A phenylalanine, flanked on its helix by methionines, arginines and other aromatic residues, marks the binding site on this target, a CheY-like receiver domain from Cnuella takakiae. The binder is a 73-residue miniprotein that lays a β-sheet against this helical surface. All structures and outcomes below are computed, with each effect judged by comparing predicted interfaces, and none is measured.

Target sequence: MMTILWAEDNMEQLETIRSCVKELAPEATLYVTNNGSELINTLLDLEFMGARPDMIILDLNMPVVDGRNTLATVKADERFKHIPSAIFTSSTAPMDRMFSRFYKTPLFLKSSEKEKCLDGVKRLLEWYWTQKGKKQIC

Starting binder: DDYIKMKFKHGDIDAELETVDSEKDGDHEVYILKAKSEKYKLRALAQKEGDNTYEARVVDKNGNMYDLIYRLQ

Backbone model:
Amino acid sequence: MMTILWAEDNMEQLETIRSCVKELAPEATLYVTNNGSELINTLLDLEFMGARPDMIILDLNMPVVDGRNTLATVKADERFKHIPSAIFTSSTAPMDRMFSRFYKTPLFLKSSEKEKCLDGVKRLLEWYWTQKGKKQIC
Amino acid sequence: DDYIKMKFKHGDIDAELETVDSEKDGDHEVYILKAKSEKYKLRALAQKEGDNTYEARVVDKNGNMYDLIYRLQ
């Protein structure tokens, strides 16, 4: 069973994301958090229980601790830096594309439109399975 | 051309960072920089905001971010 930890603060977008994940990966367990602090605390709680998510998904624009700071924290922590991580954001800014390259973390465009959200989540899942197959021997 | 250097001073840190990657998209110029000295392990993202002026974020190995406006000489 795949476990996904997802940080997104927009309630309307979250409902779209939940629908897309249920359709594309109905067996997956989806943990949703609303900011970077909640995501980090969830990672710490799972680590204490001897568990970890199969992937981490971050929006960049969130209140309190934004996704950029959150990703930096995850990538700096020896306990979490190896967990497959991806950015799911509506930002098309050149700085955010370079941020993606800076942390070697793929960026997928999100949309409130259901069909585009399904495509984005599908591409994200295809990337995950490609990474899992690539690291299977290591 | 596609290369800038940035001096970064913060507390006891006194480092020079230089371009290791860049991207131009229309009038937008964005750079990734790394410290020359391995002592600090600093990296930065910078975007051109005007003539010789850059908005930058410097990141240390612990994930601390430092936002600044940098002017080239």
């Amino acid at each position: 069973m795949m476990t996904i930890l997802w940080a997104e603060d927009n309630m309307e977008q979250l409902e779209t994301i939940r629908s897309c994940v249920k359709e594309l990966a109905p067996e997956a367990t989806l943990y949703v958090t609303n900011n970077g602090s909640e995501l980090i605390n969830t990672l710490l709680d799972l680590e204490f229980m001897g568990a970890r998510p199969d992937m981490i998904i971050l929006d960049l624009n969130m209140p309190v601790v934004d996704g950029r700071n959150t990703l930096a924290t995850v990538k700096a922590d020896e306990r979490f830096k190896h967990i497959p991580s991806a950015i799911f954001t509506s930002s098309t800014a050149p700085m955010d594309r370079m941020f993606s390259r800076f942390y070697k973390t793929p960026l997928f465009l999100k949309s409130s439109e259901k069909e585009k959200c399904l495509d984005g989540v599908k591409r994200l899942l295809e990337w995950y399975w490609t990474q899992k197959g690539k690291k299977q021997i290591c | 051309d596609d290369y800038i250097k940035m001096k970064f001073k913060h507390g006891d840190i006194d480092a020079e960072l230089e371009t290791v990657d860049s991207e131009k998209d229309g009038d937008h110029e964005v750079y990734i920089l790394k410290a020359k000295s391995e002592k600090y392990k600093l990296r930065a993202l910078a975007q051109k905001e005007g003539d010789n002026t850059y908005e930058a974020r410097v990141v240390d190995k612990n994930g601390n971010m430092y936002d600044l406006i940098y002017r080239l000489q």

In the starting model, the binder's Val30, Ile32 and Leu45 cover a nonpolar patch formed by the target's Pro94, Met95, Met98, Phe99 and Phe102. Alongside it, the binder's Asp21, Glu23 and Asp25 face the target's Arg97 and Arg101. Every binder residue discussed is numbered 65 or lower, and every target residue 68 or higher. Each mutant is made from, and compared with, the best design so far, called the working design.

## E23R, L45W and K61D

The binder's Glu23 forms salt bridges with the target's Arg97 and Arg101 and touches Met98. Leu45 sits against Met95, Met98, Phe99 and Phe102, while Lys61, in a loop, grazes Ala76. In this model, E23R, L45W and K61D together appear to leave the binder far worse at binding the target. The mutant cannot be placed reliably, so its contacts are unknown. An arginine facing arginines invites repulsion, and tryptophan may be too bulky for the leucine's place, but neither effect is isolated.

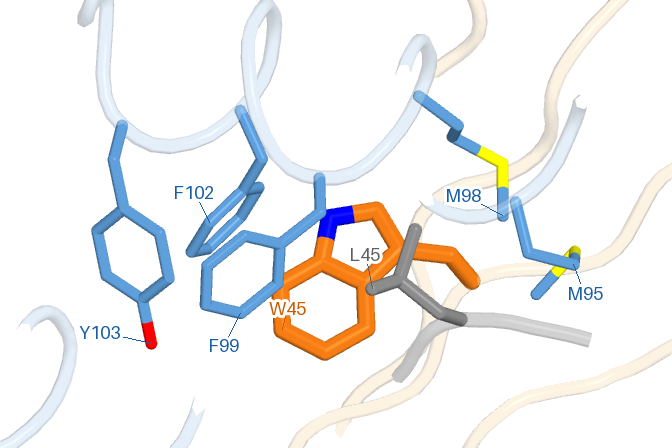
L45W is shown with the target's Met95, Met98, Phe99, Phe102 and Tyr103, with the old side chain in gray, the new one in orange and target residues in blue. Throughout, dashed lines are the polar contacts of just the one model drawn; a bond that most other predictions lack is treated as absent in the text.

## I32L

Ile32, on the binder's third strand, contacts the target's Met98, Arg101 and Phe102. With I32L alone, the predicted call is that binding is down. No dependable bound structure emerges. Leucine is the same size as isoleucine but branches farther from the backbone, which may suit this version of the interface less well.

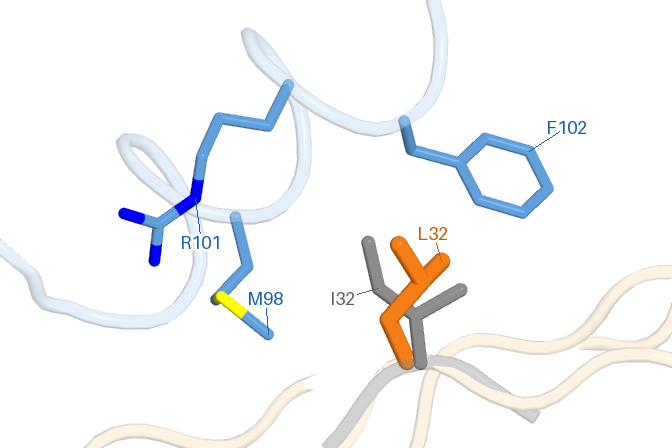
I32L is shown beside the target's Met98, Arg101 and Phe102.

## D25E, I32V and L45M

D25E lengthens the binder acid paired with the target's Arg97, while I32V and L45M alter two side chains resting on Met98 and Phe102. Against the working design, this mutant loses heavily on predicted affinity. Its position on the target is uncertain. Each mutation preserves chemical class, so the combined changes in length and shape are the likely trouble.

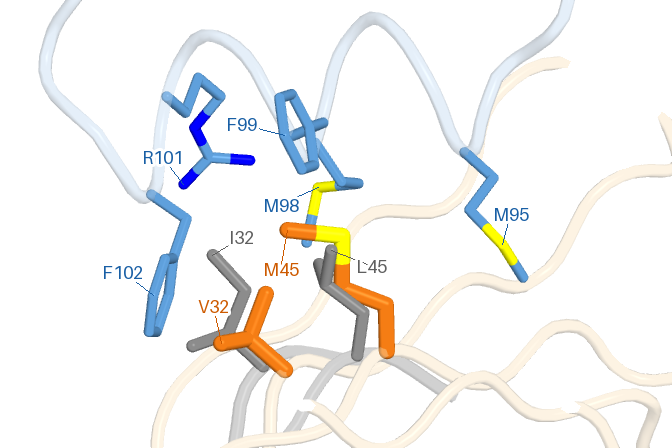
L45M and I32V are shown with the target's Met95, Met98, Phe99, Arg101 and Phe102.

## D21M and R43T

The binder's Asp21 touches the target's Met98 and pairs with Arg101. Arg43 lies against Phe102 and hydrogen-bonds to its backbone. When D21M and R43T are introduced, modelled binding declines. Again the binding mode is unresolved. Methionine cannot make the salt bridge and threonine lacks arginine's reach, but whether either loss matters cannot be told from this pair.

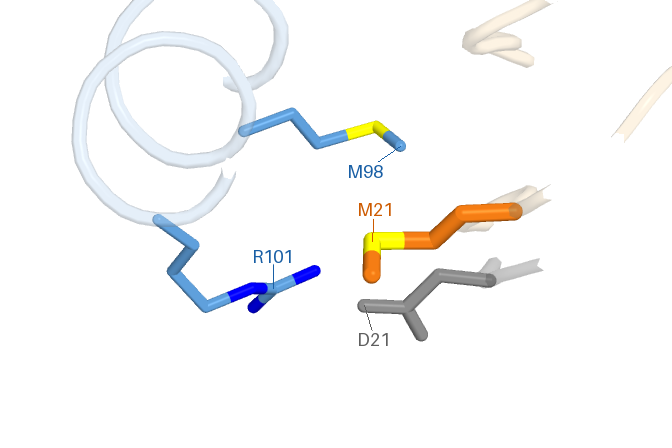
D21M is shown next to the target's Met98 and Arg101.

## V30L, R43N and V59I

The binder's Val30 meets the target's Pro94, Met95 and Met98, while Arg43 and Val59 both rest on Phe102. With V30L, R43N and V59I, the mutant is predicted to rank far above the working design as a binder, and it takes over that role.

Leu30 keeps the valine's partners, Asn43 stays on Phe102 without the backbone hydrogen bond, and Ile59 now meets Tyr103. Slightly larger aliphatic side chains plausibly fill the interface better, although no single mutation can be credited. The gain comes even though Asp21 loses its salt bridge to Arg101 and Glu23 loses Arg97 and Met98, so those contacts appear dispensable here.

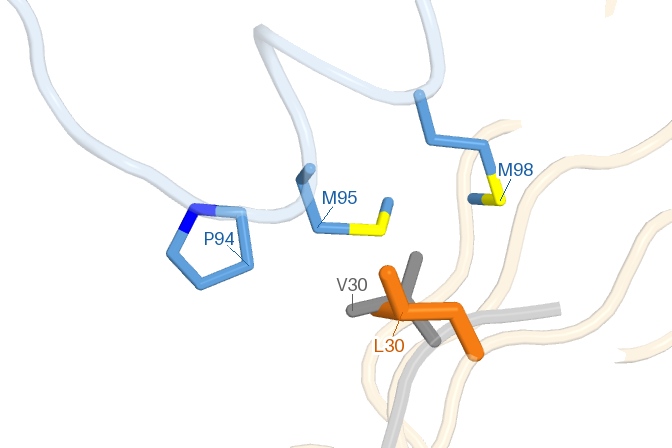
V30L is shown against the target's Pro94, Met95 and Met98.

## E23Q, L30I and I59L

In the new working design, Glu23 pairs with the target's Arg101, Leu30 covers Pro94, Met95 and Met98, and Ile59 touches Tyr103. The binder bearing E23Q, L30I and I59L is expected to engage the target less tightly.

Gln23 hydrogen-bonds to Arg101 and touches Met98, Ile30 keeps the leucine's partners, and Leu59 reaches Phe102 as well as Tyr103. Elsewhere, the binder's Leu45 and Arg57 gain contacts with Met95, while Ile32 loses Phe102 and Met65 loses Ala72. Trading a salt bridge for a neutral hydrogen bond may be costly, as may the rearranged packing.

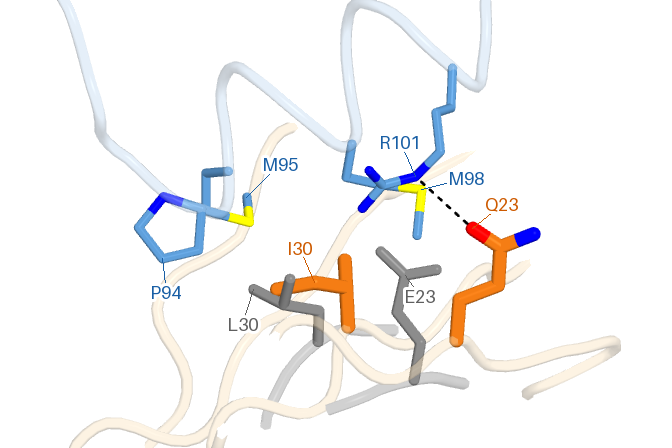
L30I and E23Q are shown with the target's Pro94, Met95, Met98 and Arg101.

## E23L, D25E and I32V

Beside the Glu23 bridge to the target's Arg101, the binder's Asp25 pairs with Arg97 and touches Pro94, and Ile32 contacts Met98 and Phe102. The combination of E23L, D25E and I32V appears, in the model, to make a worse binder. Leu23 rests on Met98 but cannot pair with arginine. Glu25 keeps Arg97 and gives up Pro94, while Val32 retains the isoleucine's partners. The new nonpolar contact may not repay the lost charge pair and the looser fit at position 25.

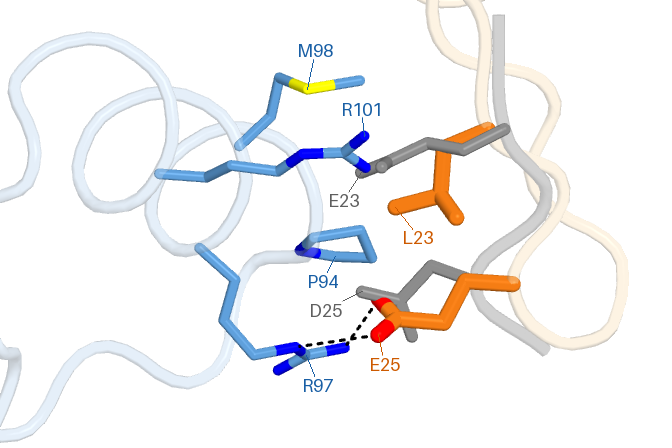
D25E and E23L are shown with the target's Pro94, Arg97, Met98 and Arg101.

## I32K and N62I

I32K puts a charged residue where the binder meets the target's Met98 and Phe102, and N62I changes a loop residue that only skims Thr73 and Ala76. The computed verdict is that binding is essentially flat, and neither mutation is kept. Lys32 holds Phe102 but loses Met98, and Ile62 remains marginal. Lysine's hydrocarbon stem can probably stand in for part of the isoleucine while its charge points toward solvent.

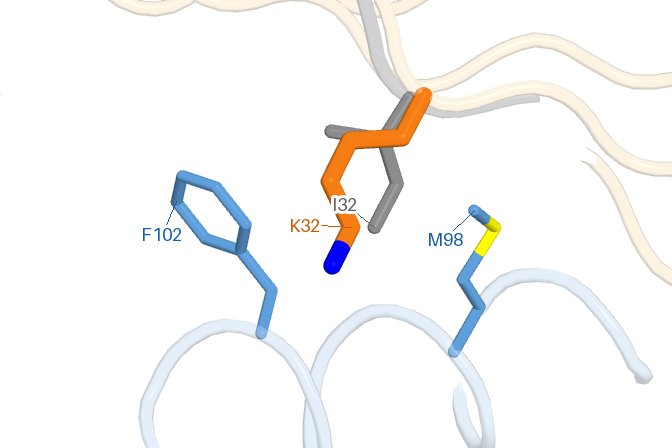
I32K is shown beside the target's Met98 and Phe102.

## L30P and Y31D

The binder's Leu30 lies over the target's Pro94, Met95 and Met98, whereas its neighbor Tyr31 only brushes Met98. Against the working design, the L30P and Y31D mutant loses by a wide margin on predicted affinity. The model finds no trustworthy placement for it. Proline lacks the backbone amide hydrogen used in strand pairing, and aspartate is a poor strand former, so the sheet itself may be disturbed.

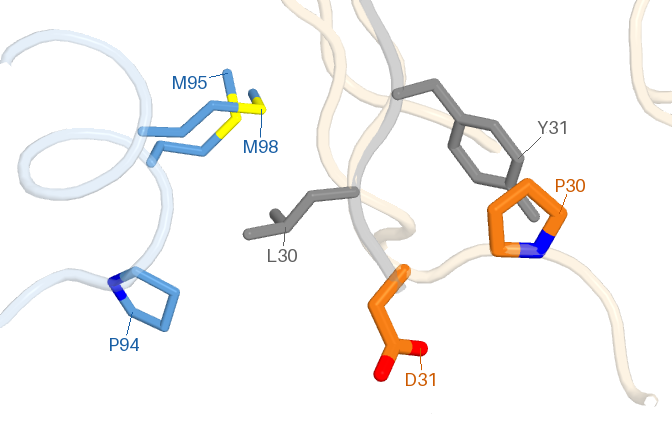
L30P and Y31D are shown with the target's Pro94, Met95 and Met98, with the mutant laid onto the earlier design's pose.

## D25E and K61Q

Asp25 contacts the target's Pro94 and Arg97, and Lys61 sits at the fringe near Ala76. When D25E and K61Q enter the working design, predicted binding declines. Glu25 makes no consistent target contact, Gln61 stays at the fringe, and the binder's Met65 loses Ala72. Position 25 is the likelier cause. Glutamate kept the salt bridge alongside E23L and I32V, but it misses Pro94 in both mutants, suggesting that the shorter acid fits better.

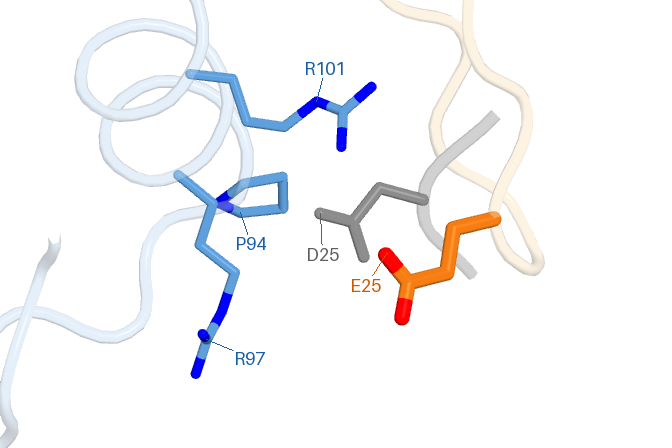
D25E is shown with the target's Pro94, Arg97 and Arg101.

## L30F, Q47N and R57Y

The binder's Leu30, Gln47 and Arg57 all touch the target's Met95. Arg57 also pairs with Asp96, but lies close to the like charge of Arg68. With L30F, Q47N and R57Y, the mutant likely ranks alongside the working design as a binder, and it is not carried forward.

Tyr57 hydrogen-bonds to Arg68 and lies against Arg68, Met95 and Phe99. Phe30 loses Met95, however, and Asn47 only skirts Pro94 and Met95. Elsewhere, Asp21 regains Arg101 and Glu55 meets Met95, while Asp25 loses Pro94 and Ile59 loses Tyr103. Gains and losses may simply cancel.

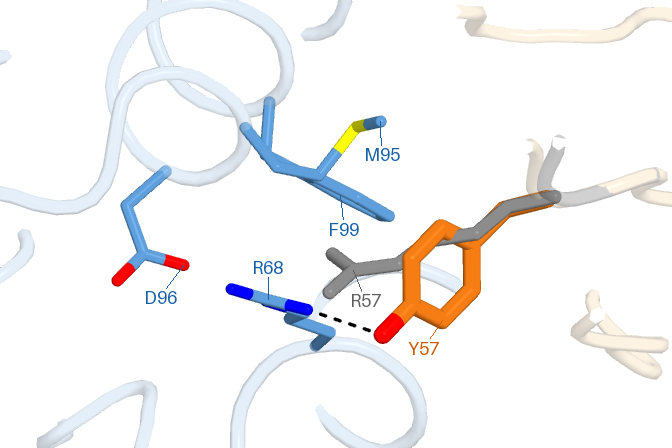
R57Y is shown among the target's Arg68, Met95, Asp96 and Phe99.

## M65I

Met65, on the binder's sixth strand, contacts the target's Arg68, Asn69, Ala72 and Phe99. The binder bearing M65I is predicted to engage the target more tightly, and becomes the working design. Ile65 keeps these partners and adds a hydrogen bond from its backbone to Asn69, although Leu30 loses Met95. Here the gain belongs to a single mutation. Isoleucine is less flexible than methionine and favors strands, so it may hold the backbone in position for that bond.

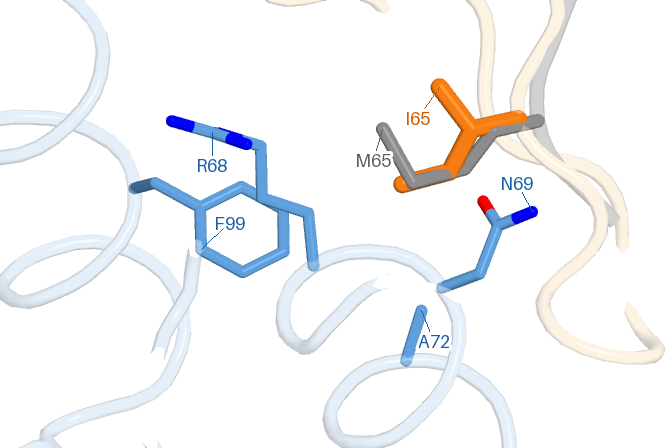
M65I is shown with the target's Arg68, Asn69, Ala72 and Phe99.

## I32L in the M65I background

Ile32 now touches only the target's Phe102. In this model, I32L appears to leave the binder no better or worse at binding, and isoleucine stays. Leu32 keeps Phe102, while Leu45 gains Met95 and Ile59 gains Phe102. The same mutation hurt the starting design, where Ile32 also met Met98 and Arg101. Its shape may matter less now that it has a smaller share of the interface.

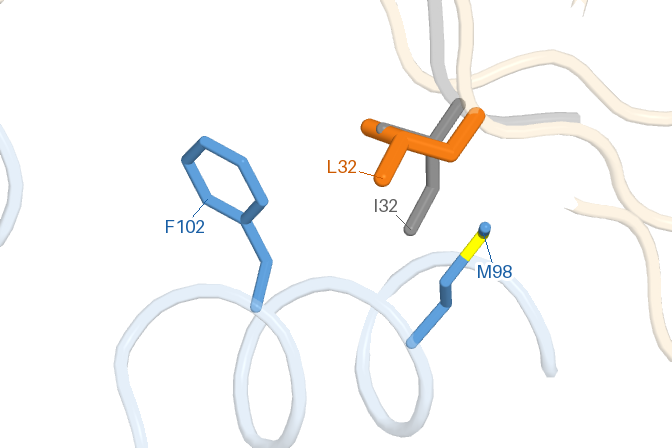
I32L is shown near the target's Met98 and Phe102.

## Y3K and E55K

The binder's Tyr3 has no lasting contact with the target, and Glu55 only grazes Met95. For Y3K with E55K, the predicted call is that binding is flat, so the working design stands. Neither lysine engages the target more than the residue it replaces, although Arg57 gains Phe99. These positions are probably too peripheral for the changes in charge to matter much.

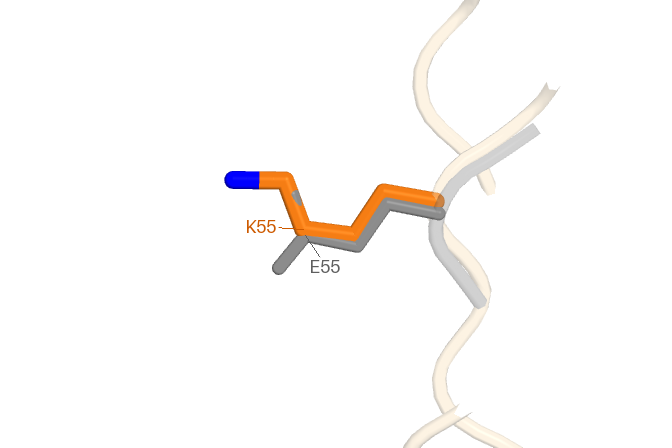
E55K is shown with no target residue close enough to be drawn.

## D25Y and H28D

Asp25 now forms salt bridges with both Arg97 and Arg101 of the target, and it shares Pro94 with the binder's His28. Against the working design, the D25Y and H28D mutant loses badly on computed affinity. Tyr25 merely rests against Arg97, Asp28 still touches Pro94, and Leu45 gains Met95. The lost salt bridges are the most evident explanation, and the new acid at position 28 does not replace them, though it may carry a cost of its own.

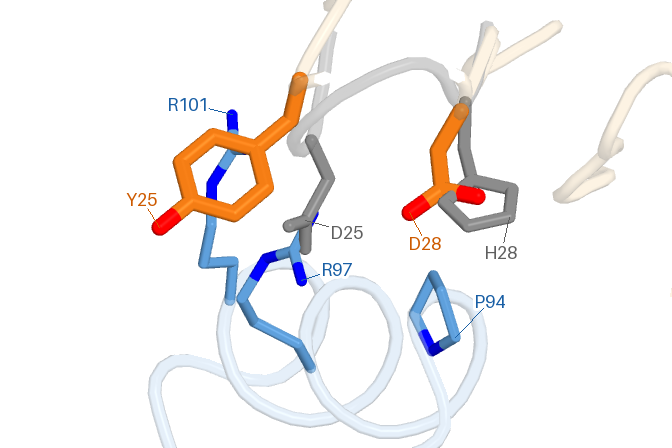
D25Y and H28D are shown with the target's Pro94, Arg97 and Arg101.

## D25N and N64A

D25N removes the charge facing the target's Arg97 and Arg101 while preserving size, and N64A trims a binder residue that lightly touches Asn69. With both introduced, modelled binding declines sharply. Neither new residue holds a contact with the target. Asp21 recovers its bridge to Arg101, but Gln47 and Arg57 lose Met95, and Ile65 loses its hydrogen bond to Asn69. Asp25 may anchor the sheet through its charge, although N64A, next to Ile65, could also contribute.

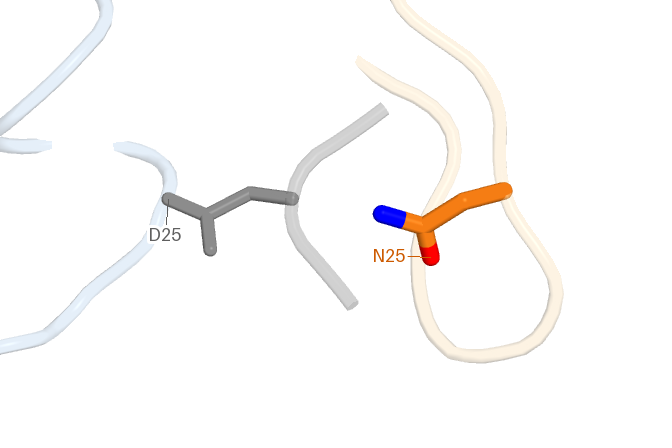
D25N is shown with the old binder laid onto the new pose and no target residue close enough to be drawn.

## R57F and N64K

The binder's Arg57 still touches the target's Met95 and pairs with Asp96 while sitting near Arg68, and Asn64 brushes Asn69. With R57F and N64K, the mutant likely ranks above the working design as a binder, and replaces it.

Phe57 lies against Met95 and Phe99, and Lys64 remains marginal. Leu30 and Leu45 gain Met95 as Gln47 loses it. Extending the nonpolar contact and removing the repulsion with Arg68 plausibly outweigh the lost salt bridge. Position 57 is the likelier source of the gain, but it is not isolated, and tyrosine there only tied when accompanied by L30F and Q47N.

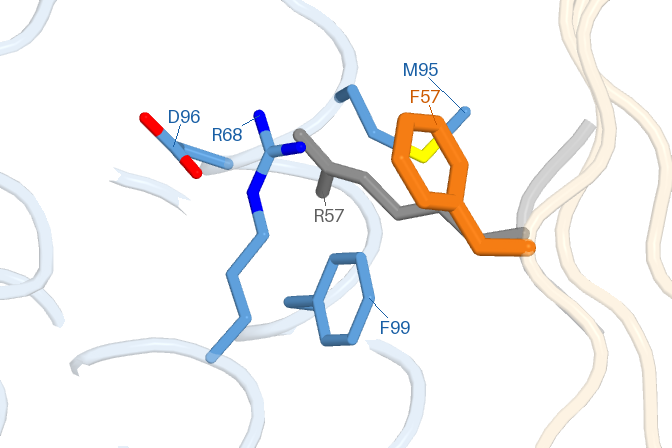
R57F is shown among the target's Arg68, Met95, Asp96 and Phe99.

## What the target asks of a binder

The best design overall carries V30L, R43N, R57F, V59I, N64K and M65I. It is predicted to bind far better than the starting design, and its interface is modelled with confidence.

Final binder: DDYIKMKFKHGDIDAELETVDSEKDGDHELYILKAKSEKYKLNALAQKEGDNTYEAFVIDKNGKIYDLIYRLQ

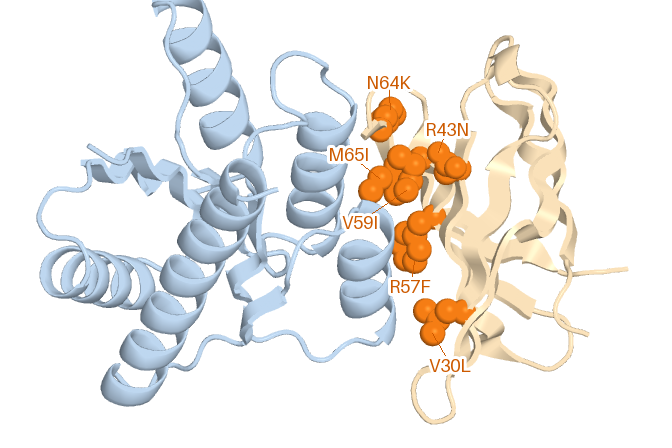
The whole final complex is shown with the target in pale blue, the binder in pale orange and the side chains that differ from the start as orange spheres.

The predictions favor a continuous nonpolar face over the target's patch. On the binder, Leu30 covers Pro94, Met95 and Met98, Leu45 lies centrally against both methionines and both phenylalanines, Phe57 meets Met95 and Phe99, and Ile59 reaches Tyr103. Ile32 and Asn43 border Phe102, and position 32 becomes fairly tolerant once the surrounding residues have changed. At one edge, the models favor isoleucine at position 65, with its backbone bonded to Asn69. At the other, they favor Asp25 facing Arg97 and Glu23 facing Arg101, with His28 beside Pro94.

The predictions argue against neutralizing or lengthening Asp25, removing the charge of Glu23, placing proline in the third strand, or replacing Leu45 with tryptophan or methionine, although each of these was tested only alongside other mutations. A positive charge near the target's Arg68 is probably also best avoided, and the mutations at peripheral binder positions 3, 55 and 62 offer no predicted gain.